Side-chain replacements in a minibinder against a DUF192 protein

The target was a DUF192 domain-containing protein from Rhodobacterales. Its site comprised a strand with exposed backbone groups, neighbouring aromatic and loop residues, and part of a helix.

Target sequence: MSLKGDWGQADFSVEIADEPDERSLGLMNRPEMPQQAGMLFIYERPQSVSFWMRNTLIPLDMIFIDEDGQVQKVHENAVPLDETPIFGGADILAVLEINGGLASKLGIAEGTLVRHQDLPQDSAAWACE

Starting 68-residue minibinder: MDEEFEEFVRELEDAENMSQEELIALLKEQAEKNPDYASVFKFVLKMLEEGEMDVEEARALLLGFINR

Predicted starting complex, target first:
Amino acid sequence: MSLKGDWGQADFSVEIADEPDERSLGLMNRPEMPQQAGMLFIYERPQSVSFWMRNTLIPLDMIFIDEDGQVQKVHENAVPLDETPIFGGADILAVLEINGGLASKLGIAEGTLVRHQDLPQDSAAWACE
Amino acid sequence: MDEEFEEFVRELEDAENMSQEELIALLKEQAEKNPDYASVFKFVLKMLEEGEMDVEEARALLLGFINR
């Protein structure tokens, strides 16, 4: 999975959560995650998306992505075990979770373009080759 | 659990002009019926009562848990 913007480019090795059970489980109960790893949550269609940190042991950055592969919101350093809801937006197709603090360190912000083969390619601002 | 949450979601989707008072009553009921999501319902109740969130914002957040 690749991200690019005015800040540069970054690549992540992602696990896919594209079914309800996979999305609900997410990164729960993981004691650590490699700095180049992440999880890409994919929904069947653009929709309202809310996340929490239930049973999640590591801090995460949550990157909310629309159907065009554009980042709409970045929630930095979500707190481990905090069940306070995080609203990502109303027209979200995918969410990338990475280790907390990486989005700020890399400069990942709203307007960043993302590329992955499992995202819609026909509407993509940055399609796979 | 899923059955009770699905029933709640249907009520939210069908309630185009739900008042804040109606939403508060629904959330109080749901917090008792569905303890697995009680933390979410209680948070939204607090935000609505404190004026930090309006009905539309609360509805969107709650609907965002349908595919969790």

All structures and binding outcomes were predicted from modelled interfaces, and none was measured. Each variant was made from the incumbent, the best design up to that point, and every replacement was in the binder.

The first variant combined A to I at position 60 with L to F at position 61. Both original residues lay against target F87, and L61 also touched target P85 and made a backbone hydrogen bond to target S50. Relative to the incumbent, the variant was predicted to bind far worse. No reliable pose emerged, perhaps because the added bulk did not fit.

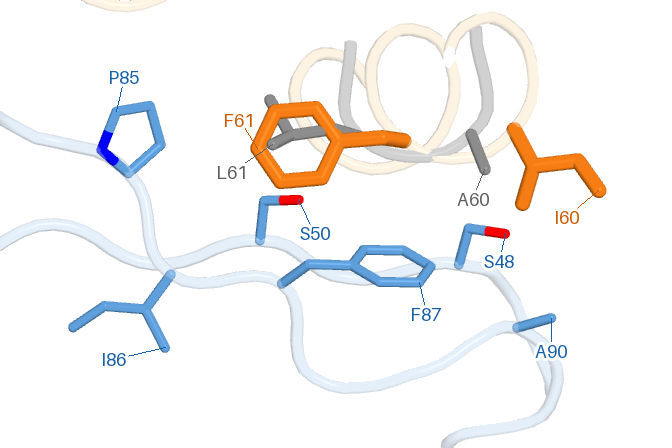
A to I at position 60 and L to F at position 61 near target P85 and F87, with old side chains gray, new ones orange and target residues blue. Here and below, any dashes link polar atoms that lie close in one sampled model; some don't hold up in repeat predictions, and the text doesn't count them.

Next came G to L at position 64 and I to A at position 66. G64 shared a backbone-to-backbone hydrogen bond with target S50, while I66 had no lasting contact. If made, these replacements would be expected to compromise binding severely. The binder could not be placed with confidence, and leucine may have obstructed the approach between backbones.

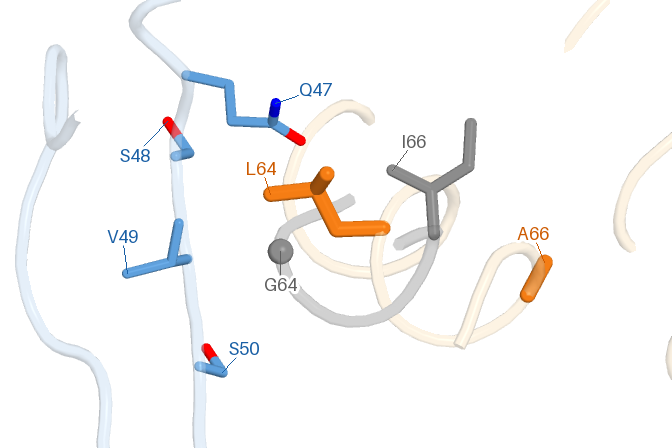
G to L at position 64 and I to A at position 66 near target Q47 to S50.

The third variant carried F to A at position 43 and R to V at position 68. F43 had rested on target T84 and P85, and the backbone of R68 had hydrogen-bonded to target S24. Predicted affinity roughly matched that of the incumbent, which was retained. Alanine kept both contacts, suggesting that a ring was dispensable there. Valine lay against target R23, to which binder N67 lost its backbone bond.

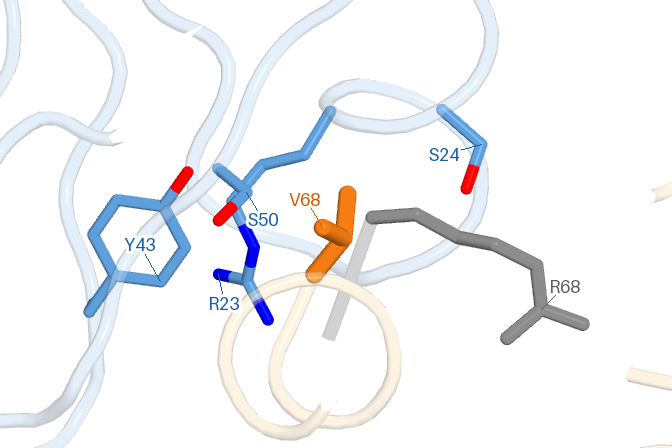
R to V at position 68 near target R23 and S24.

F to H at position 43, facing target T84 and P85, was paired with N to D at position 67. In the binder's tail, N67 had touched target Y43 and hydrogen-bonded to target Q47 and R23. Relative to the incumbent, the pair was predicted to bind better, and it was carried forward. Histidine preserved the packing, while aspartate met target P20 and formed a salt bridge with target R23. That attraction may have outweighed repulsion from nearby target E44 and the loss of binder R68's bond to target S24, although this variant isolated neither replacement.

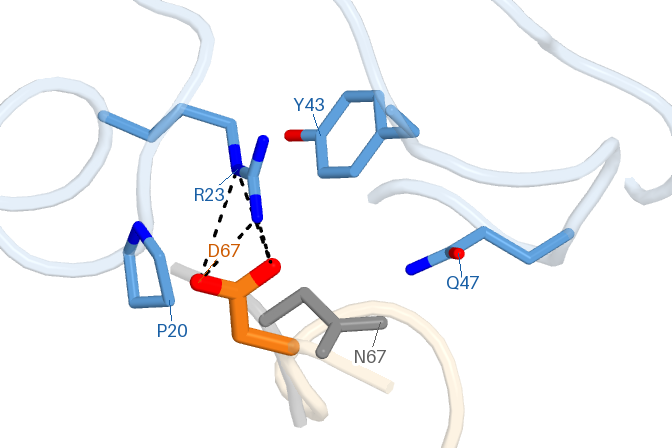
N to D at position 67 near target P20, R23, Y43 and Q47.

A to F at position 60 and L to T at position 61 altered the fourth helix where it covered target F87. If both were made, binding would be expected to change little, so the incumbent stayed. F60 touched target F87, whereas T61 left it but kept target P85 and S50. Binder F65 gained a contact with target F51, and binder R68 a bond to target Q47. Gains and losses may have cancelled.

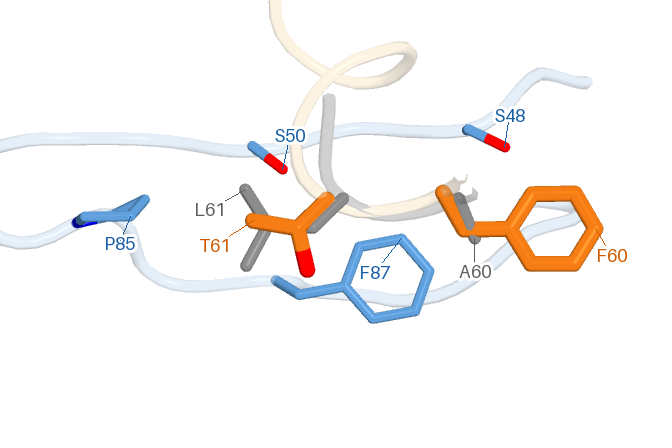
A to F at position 60 and L to T at position 61 near target P85 and F87.

The sixth variant joined H to A at position 43 with F to V at position 65. H43 had touched target T84 and P85, and F65 target S50, W52 and P85. Computed affinity fell far below the incumbent's. Alanine kept its contacts, but the binder shifted: V65 moved to target Y43 and V49, and new backbone bonds displaced those from binder L61 and G64 to target S50. Valine was possibly too short to hold the original seat.

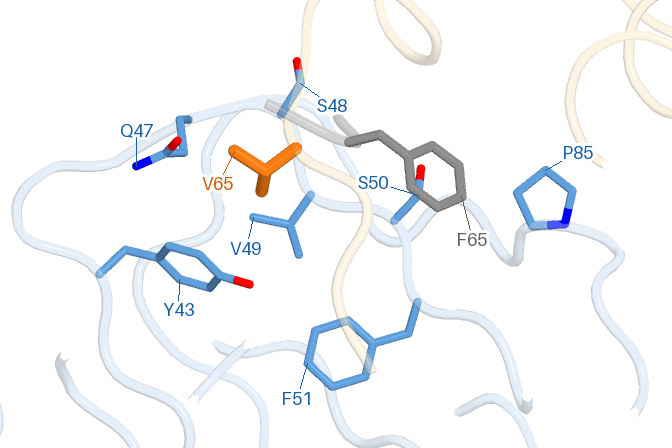
F to V at position 65 near target Y43, V49 and S50.

V to L at position 9 and M to Q at position 47 changed residues in the first and third helices that had no persistent target contact. Relative to the incumbent, this variant was predicted to bind better, and both replacements were kept. Neither new residue engaged the target, though binder S39 gained a hydrogen bond to the backbone of target E83. The effect may have been indirect, and the contacts did not reveal which replacement mattered.

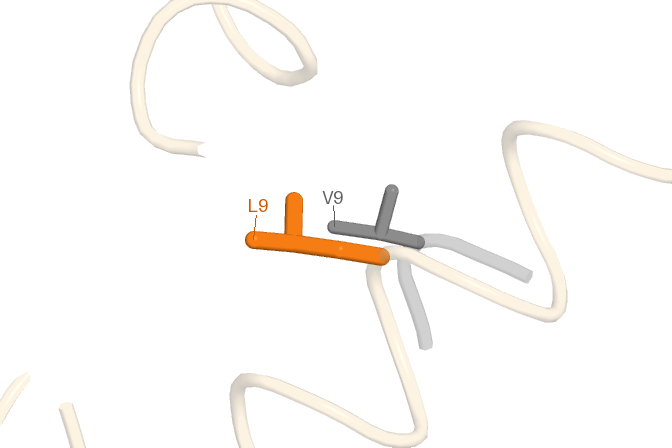
V to L at position 9, with no target residue close enough to draw.

G to N at position 64 came with R to Q at position 68. The glycine had bonded to target S50, while the arginine only grazed target R23. Were these replacements made, binding would be expected to weaken greatly. Modelling gave no dependable pose, again consistent with crowding at position 64.

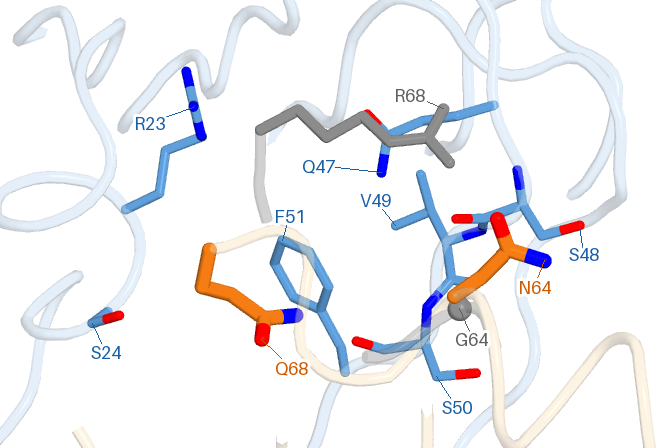
G to N at position 64 and R to Q at position 68, laid onto the earlier pose near target R23 and S50.

The ninth variant combined V to L at position 40 with G to L at position 64. V40 had sat against target W52 and P85, and G64 beside target S50. Predicted affinity dropped sharply against the incumbent, and the binder's placement was uncertain. Because leucine at position 64 had accompanied a similar loss before, the effect of L40 remained unclear.

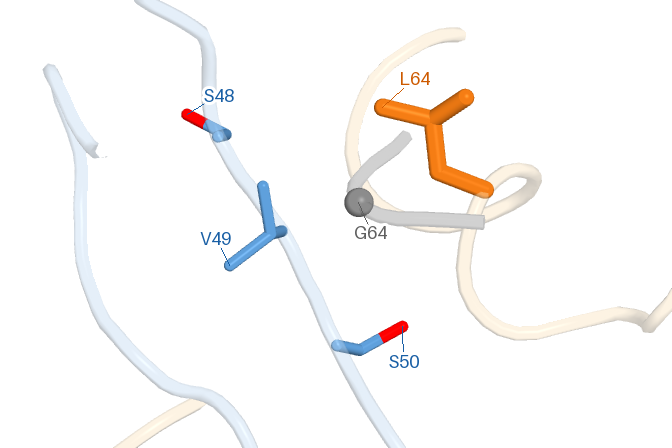
G to L at position 64 near target S48, V49 and S50.

V to K at position 40 and R to G at position 68 changed the valine facing target W52 and P85 and the arginine skimming target R23. Relative to the incumbent, the variant was predicted to bind much less well. No convincing complex was obtained. Placing a charge in a nonpolar contact was a plausible cause, though the glycine could have contributed.

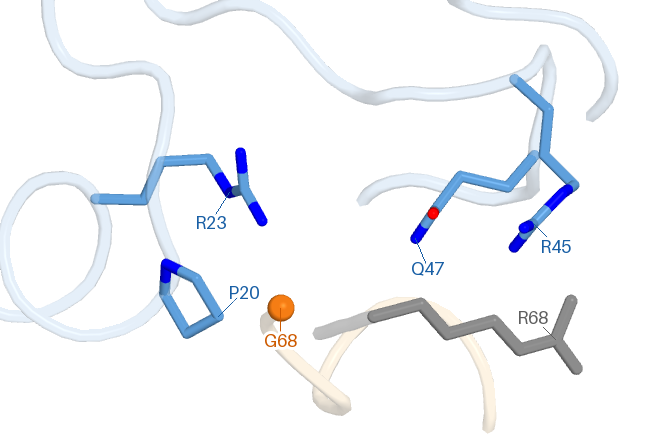
R to G at position 68, laid onto the earlier pose near target P20 and R23.

F to S at position 65, made alone, exchanged the ring lying on target S50, W52 and P85 for a small polar group. If it were made, binding would be expected to suffer greatly. The binder shifted much as it had with valine: S65 met target Y43 and Q47, binder I66 moved onto target W52, and binder A60 and L61 lost contacts. The original pose apparently needed a sizeable nonpolar residue here.

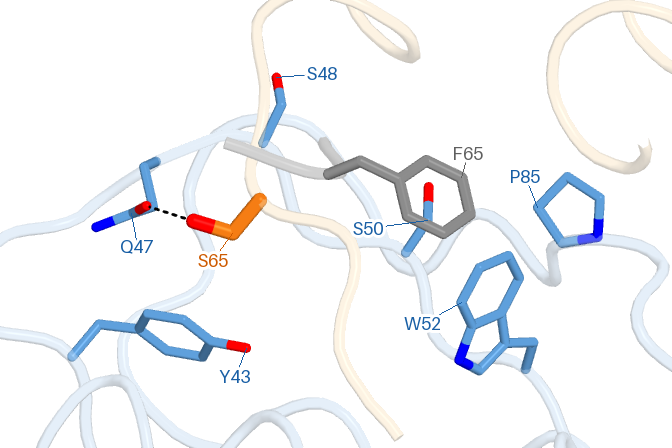
F to S at position 65 near target Y43, Q47, S50 and W52.

The twelfth variant carried only G to S at position 64, the backbone partner of target S50. Modelled affinity decreased steeply relative to the incumbent, and no trustworthy pose was found. Even a small side chain thus seemed unacceptable, whether through crowding or because the backbone needed a conformation that glycine adopts more readily.

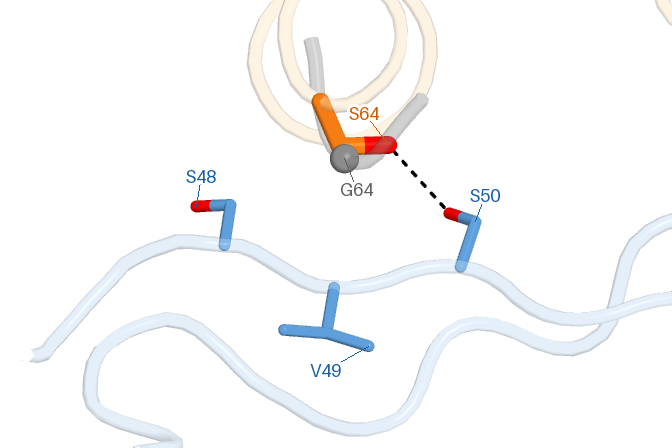
G to S at position 64 near target S48, V49 and S50.

F to M at position 65 was combined with D to N at position 67. F65 had covered target S50, W52 and P85, while D67 now only brushed target P20 and R23. Relative to the incumbent, the pair was predicted to bind worse. Methionine retained target S50 and W52 but not P85, and asparagine returned to target Y43 and Q47. Binder R68 gained hydrogen bonds as binder S39 and I66 lost theirs. Either the reduced packing or the missing charge could have been responsible.

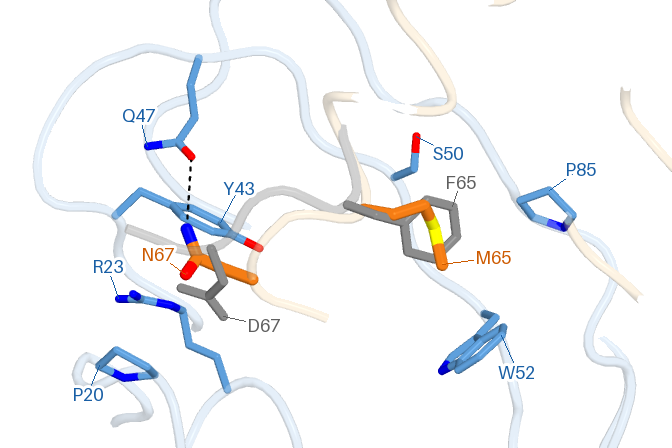
F to M at position 65 and D to N at position 67 near target R23, Q47, W52 and P85.

Y to I at position 37 altered a binder loop residue that leaned on target W52. If made, this replacement would be expected to compromise binding badly. Isoleucine still touched the tryptophan, and the tail gained backbone bonds, but binder S39 lost its bond to the backbone of target E83. A branched aliphatic group may have matched the indole less well than a flat ring did.

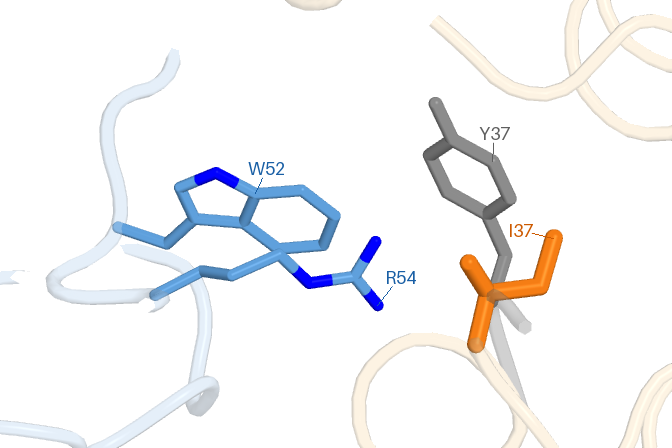
Y to I at position 37 near target W52 and R54.

F to M at position 65 was then made alone, at the residue facing target S50, W52 and P85. Predicted affinity increased greatly, and this variant became the incumbent. Methionine kept all three contacts, and its flexibility may have let the tail settle. Binder D67 bonded to target S24, and binder R68 reached target W52 and the backbone of target R23, though binder I66 lost a bond to target Q47. The earlier methionine variant differed from this one only in carrying N67, so aspartate was favored in this setting, plausibly for its charge near target R23.

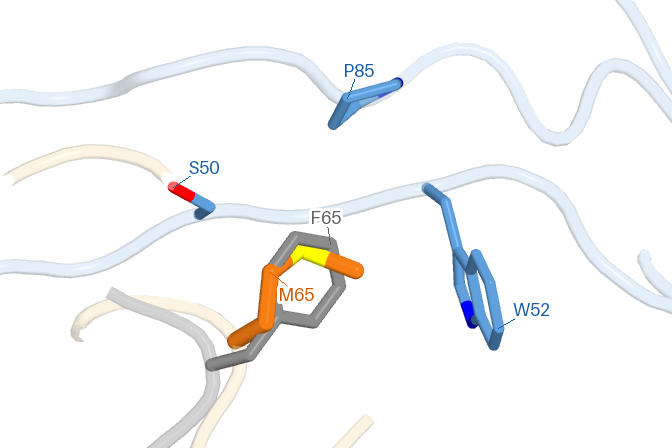
F to M at position 65 near target S50, W52 and P85.

V to M at position 40 accompanied L to V at position 61. V40 had touched target W52 and P85, and L61 target S50, P85 and F87. Relative to the incumbent, this variant was predicted to bind worse. Both new residues kept the same partners, and binder D67 added target P20, so the contacts did not explain the decline.

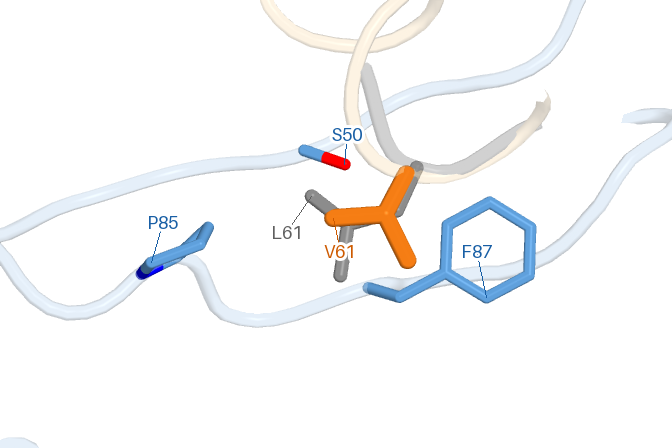
L to V at position 61 near target S50, P85 and F87.

Y to F at position 37 and G to N at position 64 changed the residues meeting target W52 and S50, respectively. If both were made, they would be expected to impair binding heavily. The pose could not be established. Loss of the glycine seemed a sufficient explanation, leaving the value of the tyrosine hydroxyl unresolved.

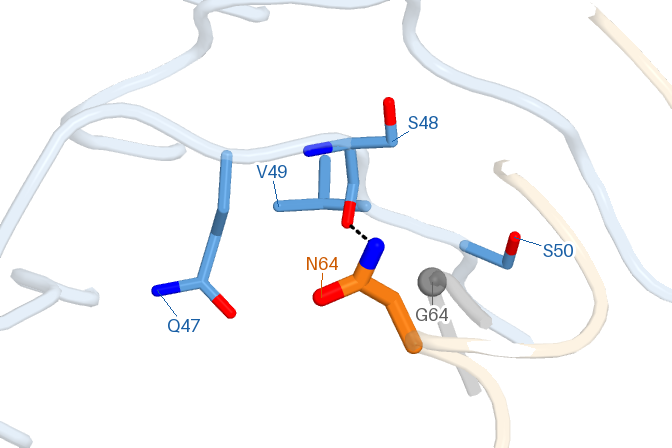
G to N at position 64 near target Q47 to S50.

The best design overall was the fifteenth variant, predicted to bind far better than the start. It carried V to L at position 9, F to H at position 43, M to Q at position 47, F to M at position 65 and N to D at position 67.

Final sequence: MDEEFEEFLRELEDAENMSQEELIALLKEQAEKNPDYASVFKHVLKQLEEGEMDVEEARALLLGMIDR

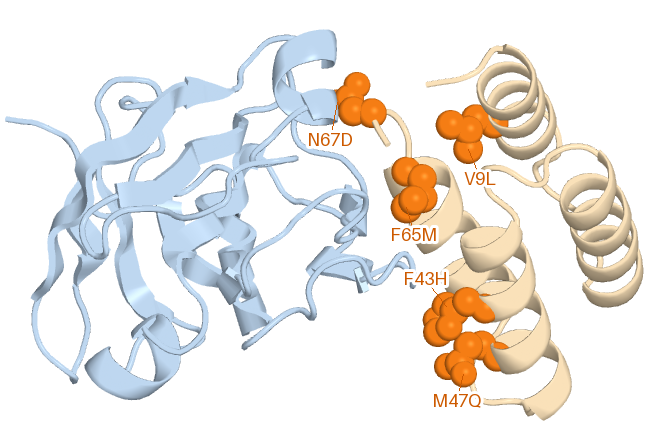
The final complex, with the target pale blue, the binder pale orange and side chains differing from the start as orange spheres.

The predictions favored a binder with glycine at position 64, against the backbone of target S50, and with target W52 surrounded by tyrosine at position 37, valine at 40 and a large nonpolar residue at 65, preferably methionine. Valine at 40 was never replaced alone, so its case was less certain. They also favored aspartate at position 67 near target R23, echoing the untested salt bridge between binder D36 and target R54. Binder positions 43, 60 and 61 covered target T84, P85 and F87 and accepted some variation, while binder L9 and Q47 were favored as a pair without direct contact. The predictions argued against any side chain at position 64, small residues at 65, isoleucine at 37 and, more tentatively, a charge at 40 or added bulk at both 60 and 61.